# An antibody Fv against an anti-sigma factor antagonist

The surface this antibody covers is rich in charged side chains. It runs from a group of strands and loops, where glutamates and aspartates lie among arginines, to a helical edge that presents further arginines and a serine. It belongs to an anti-sigma factor antagonist from Candidatus Paracaedibacteraceae, and the sequence shown may be a single domain of that protein.

Target: MNYTCKTVGDAVIIDIKGRLTFADYSQFRELTELFTENKSRECQLNLNDLEFIDSAGLGMLLIARDKMRMQDGEVTLRGAHGQVKKMLDLGHFSSLFRVE

The binder is an Fv made of a heavy variable domain, VH, and a light one, VL.

Starting design: VH: QVQLTESGPGLVAPSQSLSITCTVSGFSGSGLLVHWVRQPPGKGLEWLVVIESGDTKYYNSALKSRLSISKDNSKSQVFLKMNSLQTDDTAMYYCARRFTMQYWGQGTTLTVSS VL: DIELTQSPATLSVTPGDSVSLSCRASQSVGDYLHWYQQKSHESPRLLIKYATTLESGIPSRFSGSGSGTDFTLSINSVETEDFGMYFCQQSLTGVPTFGGGTKLEIK

Predicted structure:
């Protein structure tokens, strides 16, 4: 997984690229620490360049959502396609995330 | 602490445009996230539009063609415009802040009447 | 758009009664369901966020339950200050919607 981060006020805009699997857990956790460092109230998580996600990756997205909620913020997923969109559209996950 | 105040014209004729301002006091920053919500007399709440801190905007789908929203971060102000007003647009208009609408203004009444 | 149906439309009670207000979503909203109180001539006030989390400063006699499509706001031992309107609202989609409201009134 690779990512870029941009801040606009109390919003963070994050572009995730490549694959999000359990191997990415440490890097993803560091990414979520940006929420606290920036005192963020919004996160736009752009998945346009994300090609693959597994069940561990979906769990990581839930962790990001819950961490932002602890500081009265919200995470929105944007731009999911292909395999990633298919994983998010599975019935038990389609209502767990705010999607553009 | 943080306070929101709506200001608008009060009375407008049919077919004209509404312009209302939400002023956020006690806030110093560029991260304004503001919803507009209206309530017709004796009726429920209707969400209209949001502008998020990153300037992403979402609109009530039935009203999208008549709504626009903008902000001036330097003045901590958010502006709602609604075109082609009709009598059924008569309502109390509120601005509210945060995703879960934690902070609400007192509202401003709009009456659309000839 | 996701429709929220609140029931009953009106609930008449005596202070001290315990009550439950229902909100049903036309499709699953997960836990993205929030509750607001609106007293006469006042702005709405957030009570419960994410179905079950009590907002800071709200009395503990208020509680929320449910997930997916069926949600309940409960008030244990209604006080005179609790009479007014109660609205549910979903925020799962970028276009939030409100329910039609439940009026809690003195019997």
């Amino acid at each position: 997984m690779n990512y870029t981060c941009k801040t606009v006020g109390d919003a963070v805009i994050i572009d995730i690229k490549g694959r999000l699997t359990f191997a990415d857990y440490s890097q993803f956790r560091e990414l979520t620490e940006l929420f606290t460092e920036n005192k963020s109230r919004e996160c736009q998580l752009n998945l346009n360049d994300l090609e693959f996600i597994d069940s561990a990756g979906l769990g990581m997205l839930l962790i990001a959502r819950d961490k932002m909620r602890m500081q009265d913020g919200e995470v929105t997923l944007r731009g999911a396609h292909g395999q990633v969109k298919k994983m998010l559209d599975l019935g038990h996950f389609s209502s767990l995330f705010r999607v553009e | 602490q943080v306070q929101l105040t709506e200001s608008g014209p009060g009375l407008v004729a049919p077919s004209q445009s509404l312009s209302i301002t939400c002023t956020v006091s006690g806030f110093s920053g560029s991260g304004l996230l503001v919803h507009w919500v209206r309530q017709p007399p004796g009726k429920g709440l209707e969400w209209l539009v949001v502008i998020e801190s990153g300037d992403t905007k979402y609109y009530n789908s039935a009203l999208k063609s008549r709504l626009s929203i903008s902000k001036d971060n330097s003045k901590s102000q958010v502006f709602l415009k609604m075109n082609s007003l009709q009598t059924d647009d008569t309502a109390m208009y509120y601005c509210a802040r945060r995703f879960t609408m934690q902070y609400w203004g007192q509202g401003t009444t709009l009456t659309v009447s000839s | 758009d996701i429709e929220l149906t609140q029931s009953p439309a009106t609930l008449s009670v005596t202070p001290g009664d315990s009550v439950s207000l229902s909100c049903r979503a036309s499709q699953s909203v997960g836990d993205y369901l929030h509750w607001y109180q609106q007293k006469s001539h006042e702005s709405p006030r957030l009570l419960i966020k994410y179905a079950t989390t009590l907002e800071s400063g709200i009395p503990s006699r208020f509680s929320g339950s449910g997930s997916g499509t069926d949600f309940t706001l409960s008030i244990n031992s209604v006080e005179t200050e609790d009479f007014g309107m109660y609205f549910c609202q979903q925020s799962l989609t970028g276009v939030p919607t409100f329910g039609g409201g439940t009026k809690l009134e003195i019997k």

Residues are numbered sequentially along each chain, not by an antibody scheme. Binder residues are marked VH or VL, and all others belong to the target. Every structure and outcome here comes from computer prediction, and none is measured. Each design carries one mutation and is compared with the parent, the best design up to that point.

## CDR-H3 and the light chain beside Glu74

The first design, VH Phe99→Asp, is predicted to bind much more weakly than the parent. In the parent, this CDR-H3 phenylalanine rests against Glu42 and Glu74, both on target strands, and against Arg98 in a loop. Charged side chains have hydrocarbon stems on which a ring can lie. Aspartate probably gives up that packing while bringing a negative charge toward the glutamates. The variant has no reliable pose, so the explanation rests on the parent's structure.

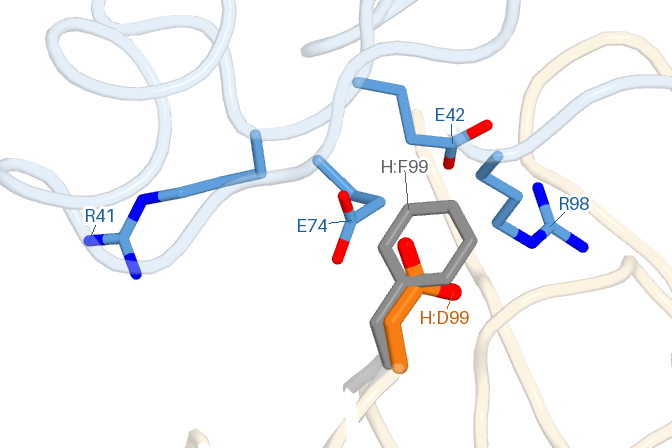
VH Phe99→Asp is laid onto the parent's pose near Arg41, Glu42, Glu74 and Arg98, with the old side chain gray, the new one orange and target residues blue. Dashes in these pictures mark polar contacts in a single prediction; the text goes by what most predictions agree on, which may be fewer bonds.

VL Tyr50→Val also brings a large drop in predicted binding. This CDR-L2 tyrosine packs against Arg69, on a target helix, and hydrogen bonds to Glu74. Valine is short and has no polar group, so it seems unable to take over either role, and the complex can no longer be modelled with confidence.

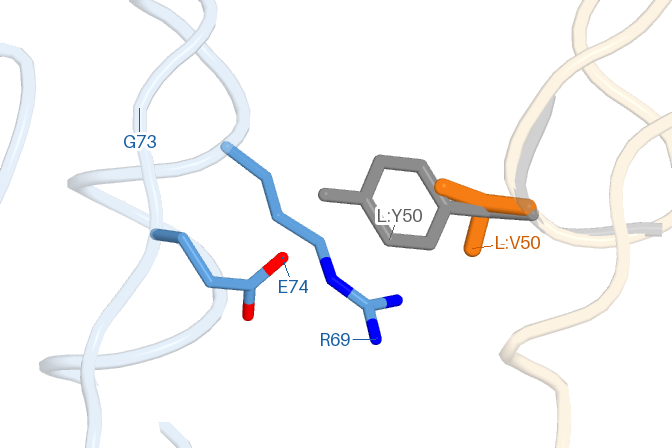
VL Tyr50→Val is overlaid on the parent's pose beside Arg69, Gly73 and Glu74.

With VL Tyr32→Phe, the Fv is expected to bind far more weakly. The CDR-L1 tyrosine lies against Phe97 and Arg98 and forms hydrogen bonds with Arg69 and Glu74. Phenylalanine keeps the ring and lacks only the hydroxyl, yet its placement on the target becomes uncertain. This suggests that the hydroxyl's hydrogen bonding matters in addition to the ring's packing.

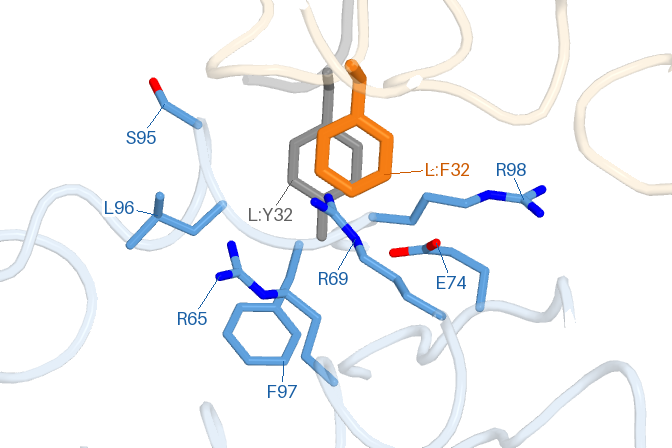
VL Tyr32→Phe is shown among target residues including Arg69, Glu74, Phe97 and Arg98.

VH Phe99→Trp leaves predicted binding about the same. Tryptophan still packs against Glu74 and Arg98, though no longer against Glu42. Elsewhere, VH Ser53 loses its backbone hydrogen bond to Glu42, and VL Glu55 comes close to the similarly charged Asp72. Taken with the aspartate result, this implies that the site suits an aromatic ring but gains nothing overall from a larger one. The parent keeps its phenylalanine.

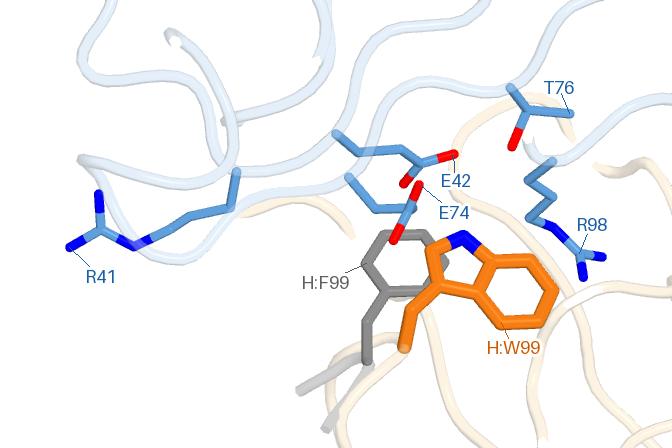
VH Phe99→Trp is shown with Arg41, Glu42, Glu74, Thr76 and Arg98.

## The light chain along Arg69 and Asp72

Much weaker binding is predicted for VL Tyr32→Arg, and no dependable pose emerges. Arginine can donate hydrogen bonds and might in principle pair with Glu74. However, the tyrosine it replaces also touches Arg69 and Arg98, so the new positive charge would sit among others. That repulsion, together with the loss of the ring against Phe97, may outweigh any attraction to the glutamate.

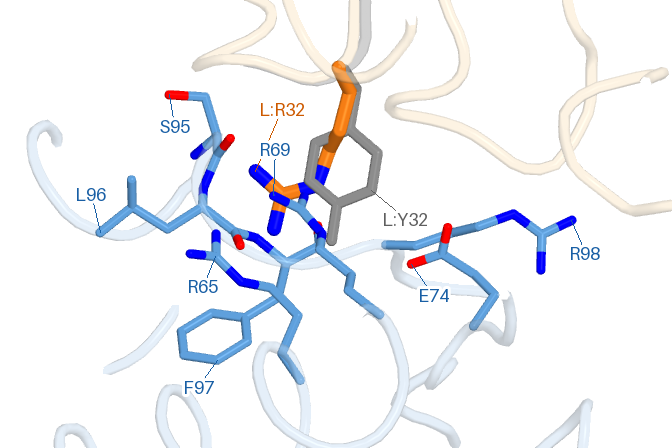
VL Tyr32→Arg is placed on the parent's pose, with Arg69, Glu74, Phe97 and Arg98 among the residues drawn.

The mutation VL Lys49→Phe is predicted to weaken binding greatly. Lys49 is a VL framework residue just before CDR-L2, and in the parent it forms a salt bridge with Asp72 in a target loop. Phenylalanine offers that carboxylate neither a charge nor a hydrogen bond, and the modelled complex becomes unreliable. The lost ion pair is a likely cause, although one substitution cannot separate it from a poor fit of the ring.

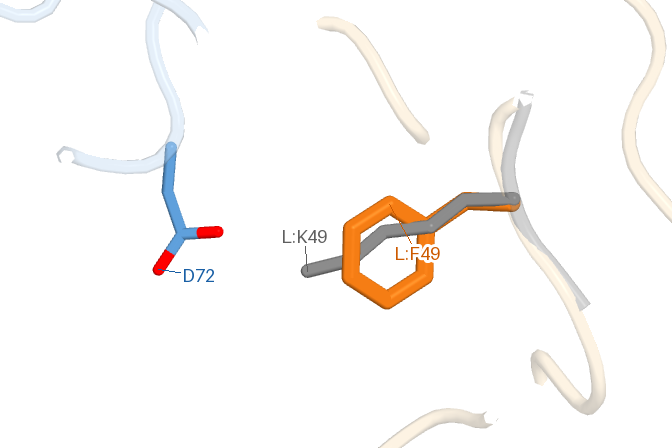
VL Lys49→Phe is superimposed on the parent's pose next to Asp72.

The design carrying VL Tyr50→Thr is likewise predicted to bind far more weakly. Threonine has a hydroxyl, as tyrosine does, but holds it close to the backbone. It presumably cannot reach Glu74 from there, and it offers little surface to Arg69. No trustworthy structure is available to check this.

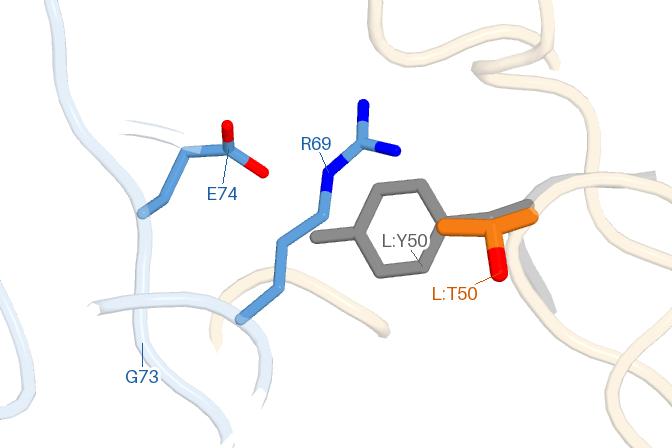
VL Tyr50→Thr is laid onto the parent's pose near Arg69, Gly73 and Glu74.

For VL Tyr50→Asp, predicted binding falls sharply and the pose is left in doubt. An acid beside Arg69 could look like an opportunity for a salt bridge. Yet the parent's tyrosine also hydrogen bonds to Glu74, which would repel a carboxylate, and Arg69 already pairs with VL Asp31. Aspartate probably sacrifices the ring's contacts for little in return.

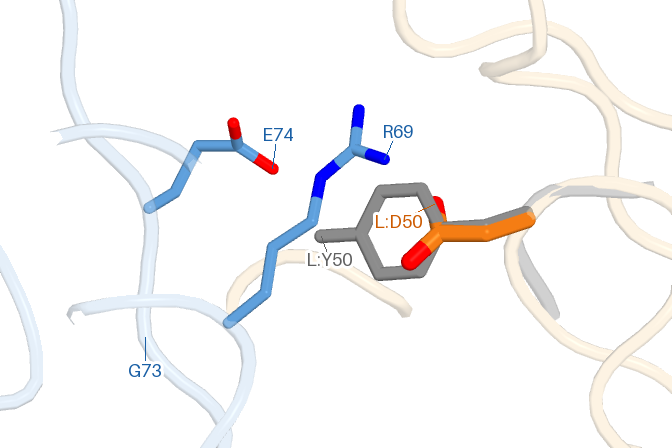
VL Tyr50→Asp is overlaid on the parent's pose with Arg69, Gly73 and Glu74.

## The light-chain tyrosines and their neighbors

VL Tyr32→Lys gives a design that is expected to bind much more weakly. Like arginine, lysine would carry a positive charge toward Arg69 and Arg98, and its flexible chain is a poor substitute for a flat ring against Phe97. These are plausible reasons why the Fv finds no well-defined position on the target.

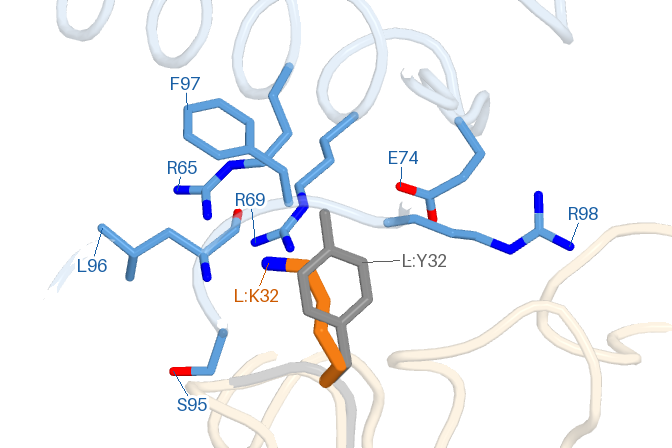
VL Tyr32→Lys is set on the parent's pose among residues including Arg69, Glu74, Phe97 and Arg98.

A large loss of predicted affinity also follows VL Tyr32→His. Histidine is both aromatic and able to hydrogen bond, but its ring is smaller and its nitrogens do not extend as far as the tyrosine hydroxyl. The pose is too uncertain to interpret. The likely lesson is that a polar group must be held at the proper distance while the ring covers Phe97 and Arg98.

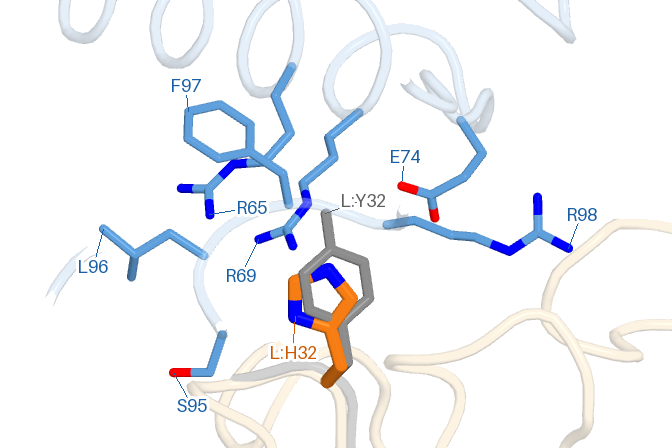
VL Tyr32→His is superimposed on the parent's pose near Arg69, Glu74, Phe97 and Arg98.

When the mutation is VL Tyr32→Val, the Fv is again predicted to bind far more weakly, with no convincing placement. Valine lacks both the ring that meets Phe97 and Arg98 and the hydroxyl that finds polar partners. Since even phenylalanine falls short here, hydrophobic character alone appears insufficient.

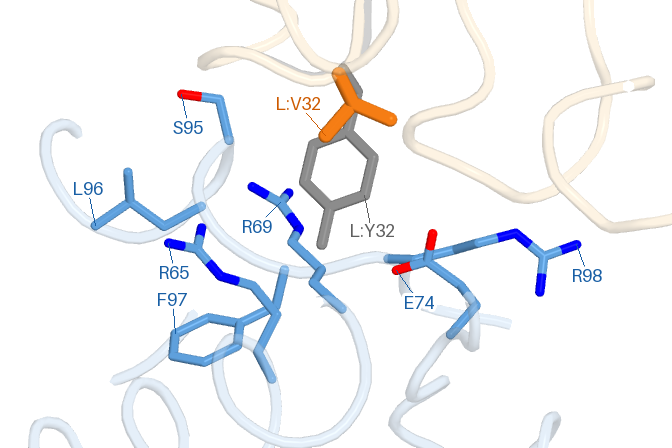
VL Tyr32→Val is laid onto the parent's pose, with neighbors including Arg69, Glu74, Phe97 and Arg98.

VL Tyr50→Glu lowers predicted binding by a wide margin. Glutamate reaches farther than aspartate, but it still has no ring to lay against Arg69, and at neutral pH it cannot donate a hydrogen bond to Glu74. The extra length may simply bring like charges closer, though the modelled pose is too unsure to show it.

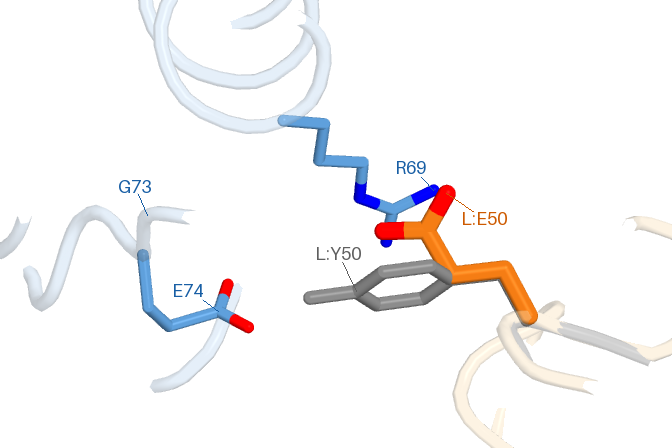
VL Tyr50→Glu is placed on the parent's pose beside Arg69, Gly73 and Glu74.

## CDR-L2 and CDR-L3

The design with VL Glu55→Gln is predicted to bind more tightly, and it becomes the parent. Neither the old nor the new side chain at this CDR-L2 position makes a lasting contact with the target. Elsewhere, VL Tyr32 loses its hydrogen bond to Arg69 and VH Glu52 comes near the similarly charged Glu100, so the contacts do not explain the gain. One possibility is longer-range electrostatics. Glutamine keeps roughly the same shape while removing a negative charge that, in the VH Trp99 design, approaches Asp72.

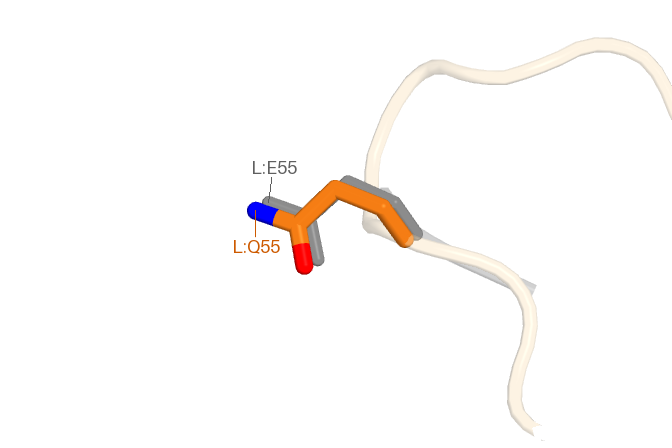
VL Glu55→Gln is shown alone, as no target residue is close enough to be drawn.

In this new parent, VL Tyr50→Arg is expected to make binding much weaker. Arginine has the length to approach Glu74 and a complementary charge, but it would also lie alongside Arg69, where the tyrosine ring packs. The complex cannot be placed reliably. With small, acidic and basic replacements all faring poorly, the site seems to favor a neutral ring tipped with a hydrogen bond donor.

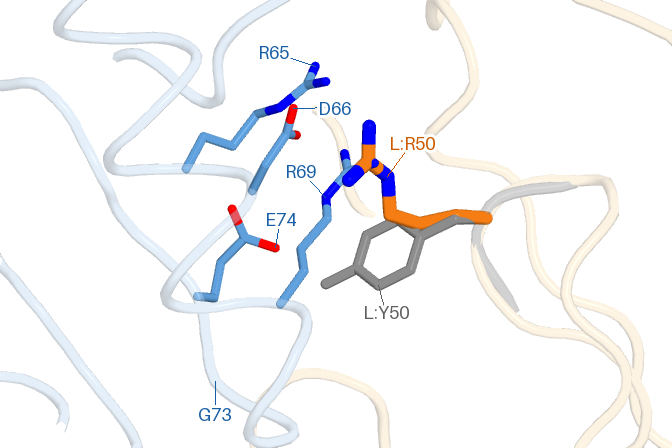
VL Tyr50→Arg is overlaid on the parent's pose with Arg65, Asp66, Arg69, Gly73 and Glu74.

Far weaker binding is also predicted for VL Leu92→Val. The CDR-L3 leucine packs against Ser95, in a helical part of the target. Valine is one carbon shorter and branches next to the backbone, so it may fall short of Ser95 or alter the loop's shape. The pose becomes doubtful, and this modest contact does not by itself account for so large an effect.

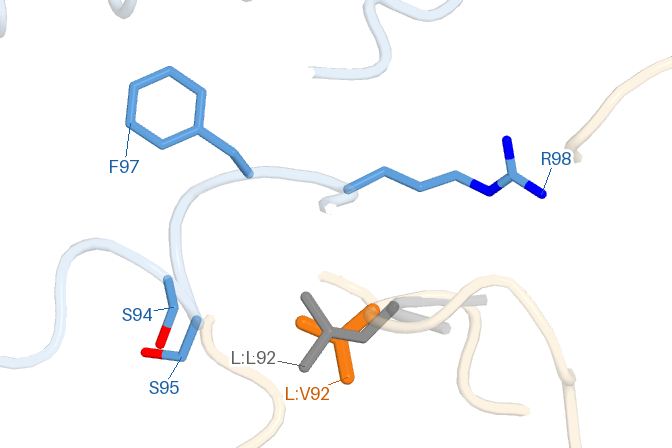
VL Leu92→Val is shown near Ser94, Ser95, Phe97 and Arg98.

## CDR-H2 and the acidic strand

With VH Glu52→Ser, the Fv is predicted to bind more tightly than the parent, and the mutation is kept. The CDR-H2 glutamate forms a salt bridge with Arg98 but also sits close to Glu42 and Glu100. Serine gives up the salt bridge, removes those like-charge encounters and hydrogen bonds to Glu42. Nearby, VH Ser53 loses a hydrogen bond to Glu42 while keeping the one made through the backbone, and VH Thr56 regains a bond to Gln44 seen in the starting design. The result suggests that a salt bridge can cost more than it gives when its acid is surrounded by other acids.

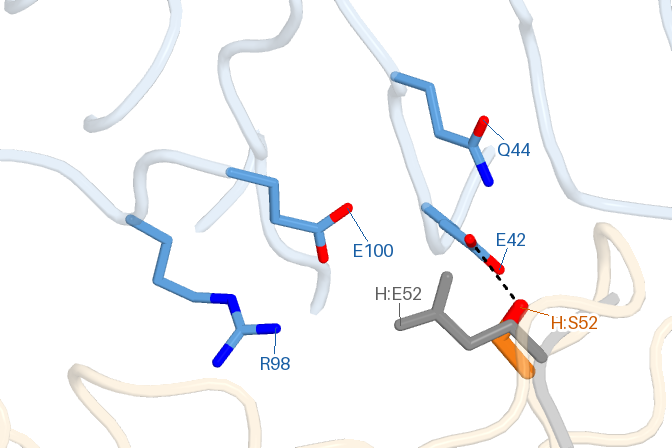
VH Glu52→Ser is shown with Glu42, Gln44, Arg98 and Glu100.

## The interface as a whole

The best design combines VL Glu55→Gln with VH Glu52→Ser. It is predicted to bind much more tightly than the starting design, and its interface is modelled with confidence.

Final design: VH: QVQLTESGPGLVAPSQSLSITCTVSGFSGSGLLVHWVRQPPGKGLEWLVVISSGDTKYYNSALKSRLSISKDNSKSQVFLKMNSLQTDDTAMYYCARRFTMQYWGQGTTLTVSS VL: DIELTQSPATLSVTPGDSVSLSCRASQSVGDYLHWYQQKSHESPRLLIKYATTLQSGIPSRFSGSGSGTDFTLSINSVETEDFGMYFCQQSLTGVPTFGGGTKLEIK

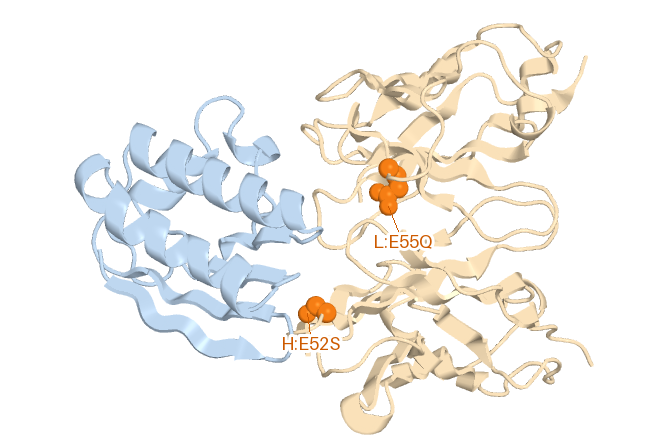
The whole final complex is shown with the target pale blue, the binder pale orange and the side chains that differ from the start as orange spheres.

The predictions favor aromatic side chains against the target's long charged residues. VL Tyr50 packs on Arg69 and hydrogen bonds to Glu74. VL Tyr32 covers Phe97 and Arg98, and in the final model it hydrogen bonds to the backbone of Arg98. Every replacement tried at either tyrosine is predicted to bind much more weakly. VH position 99 suits phenylalanine or tryptophan against Glu74 and Arg98, but not aspartate.

Around these rings, the models favor keeping VL Lys49 paired with Asp72 and VL Leu92 against Ser95. The salt bridge from VL Asp31 to Arg69 also persists, though its contribution is untested. Facing Asp10, Glu42 and Gln44, CDR-H2 is best served by small neutral hydrogen-bonding residues, notably serine at VH position 52, and glutamine is preferred to glutamate at VL position 55. The changes to avoid are shortening the side chains that pack, trading a tyrosine for a charge, and placing an acid among the target's glutamates for the sake of one nearby arginine.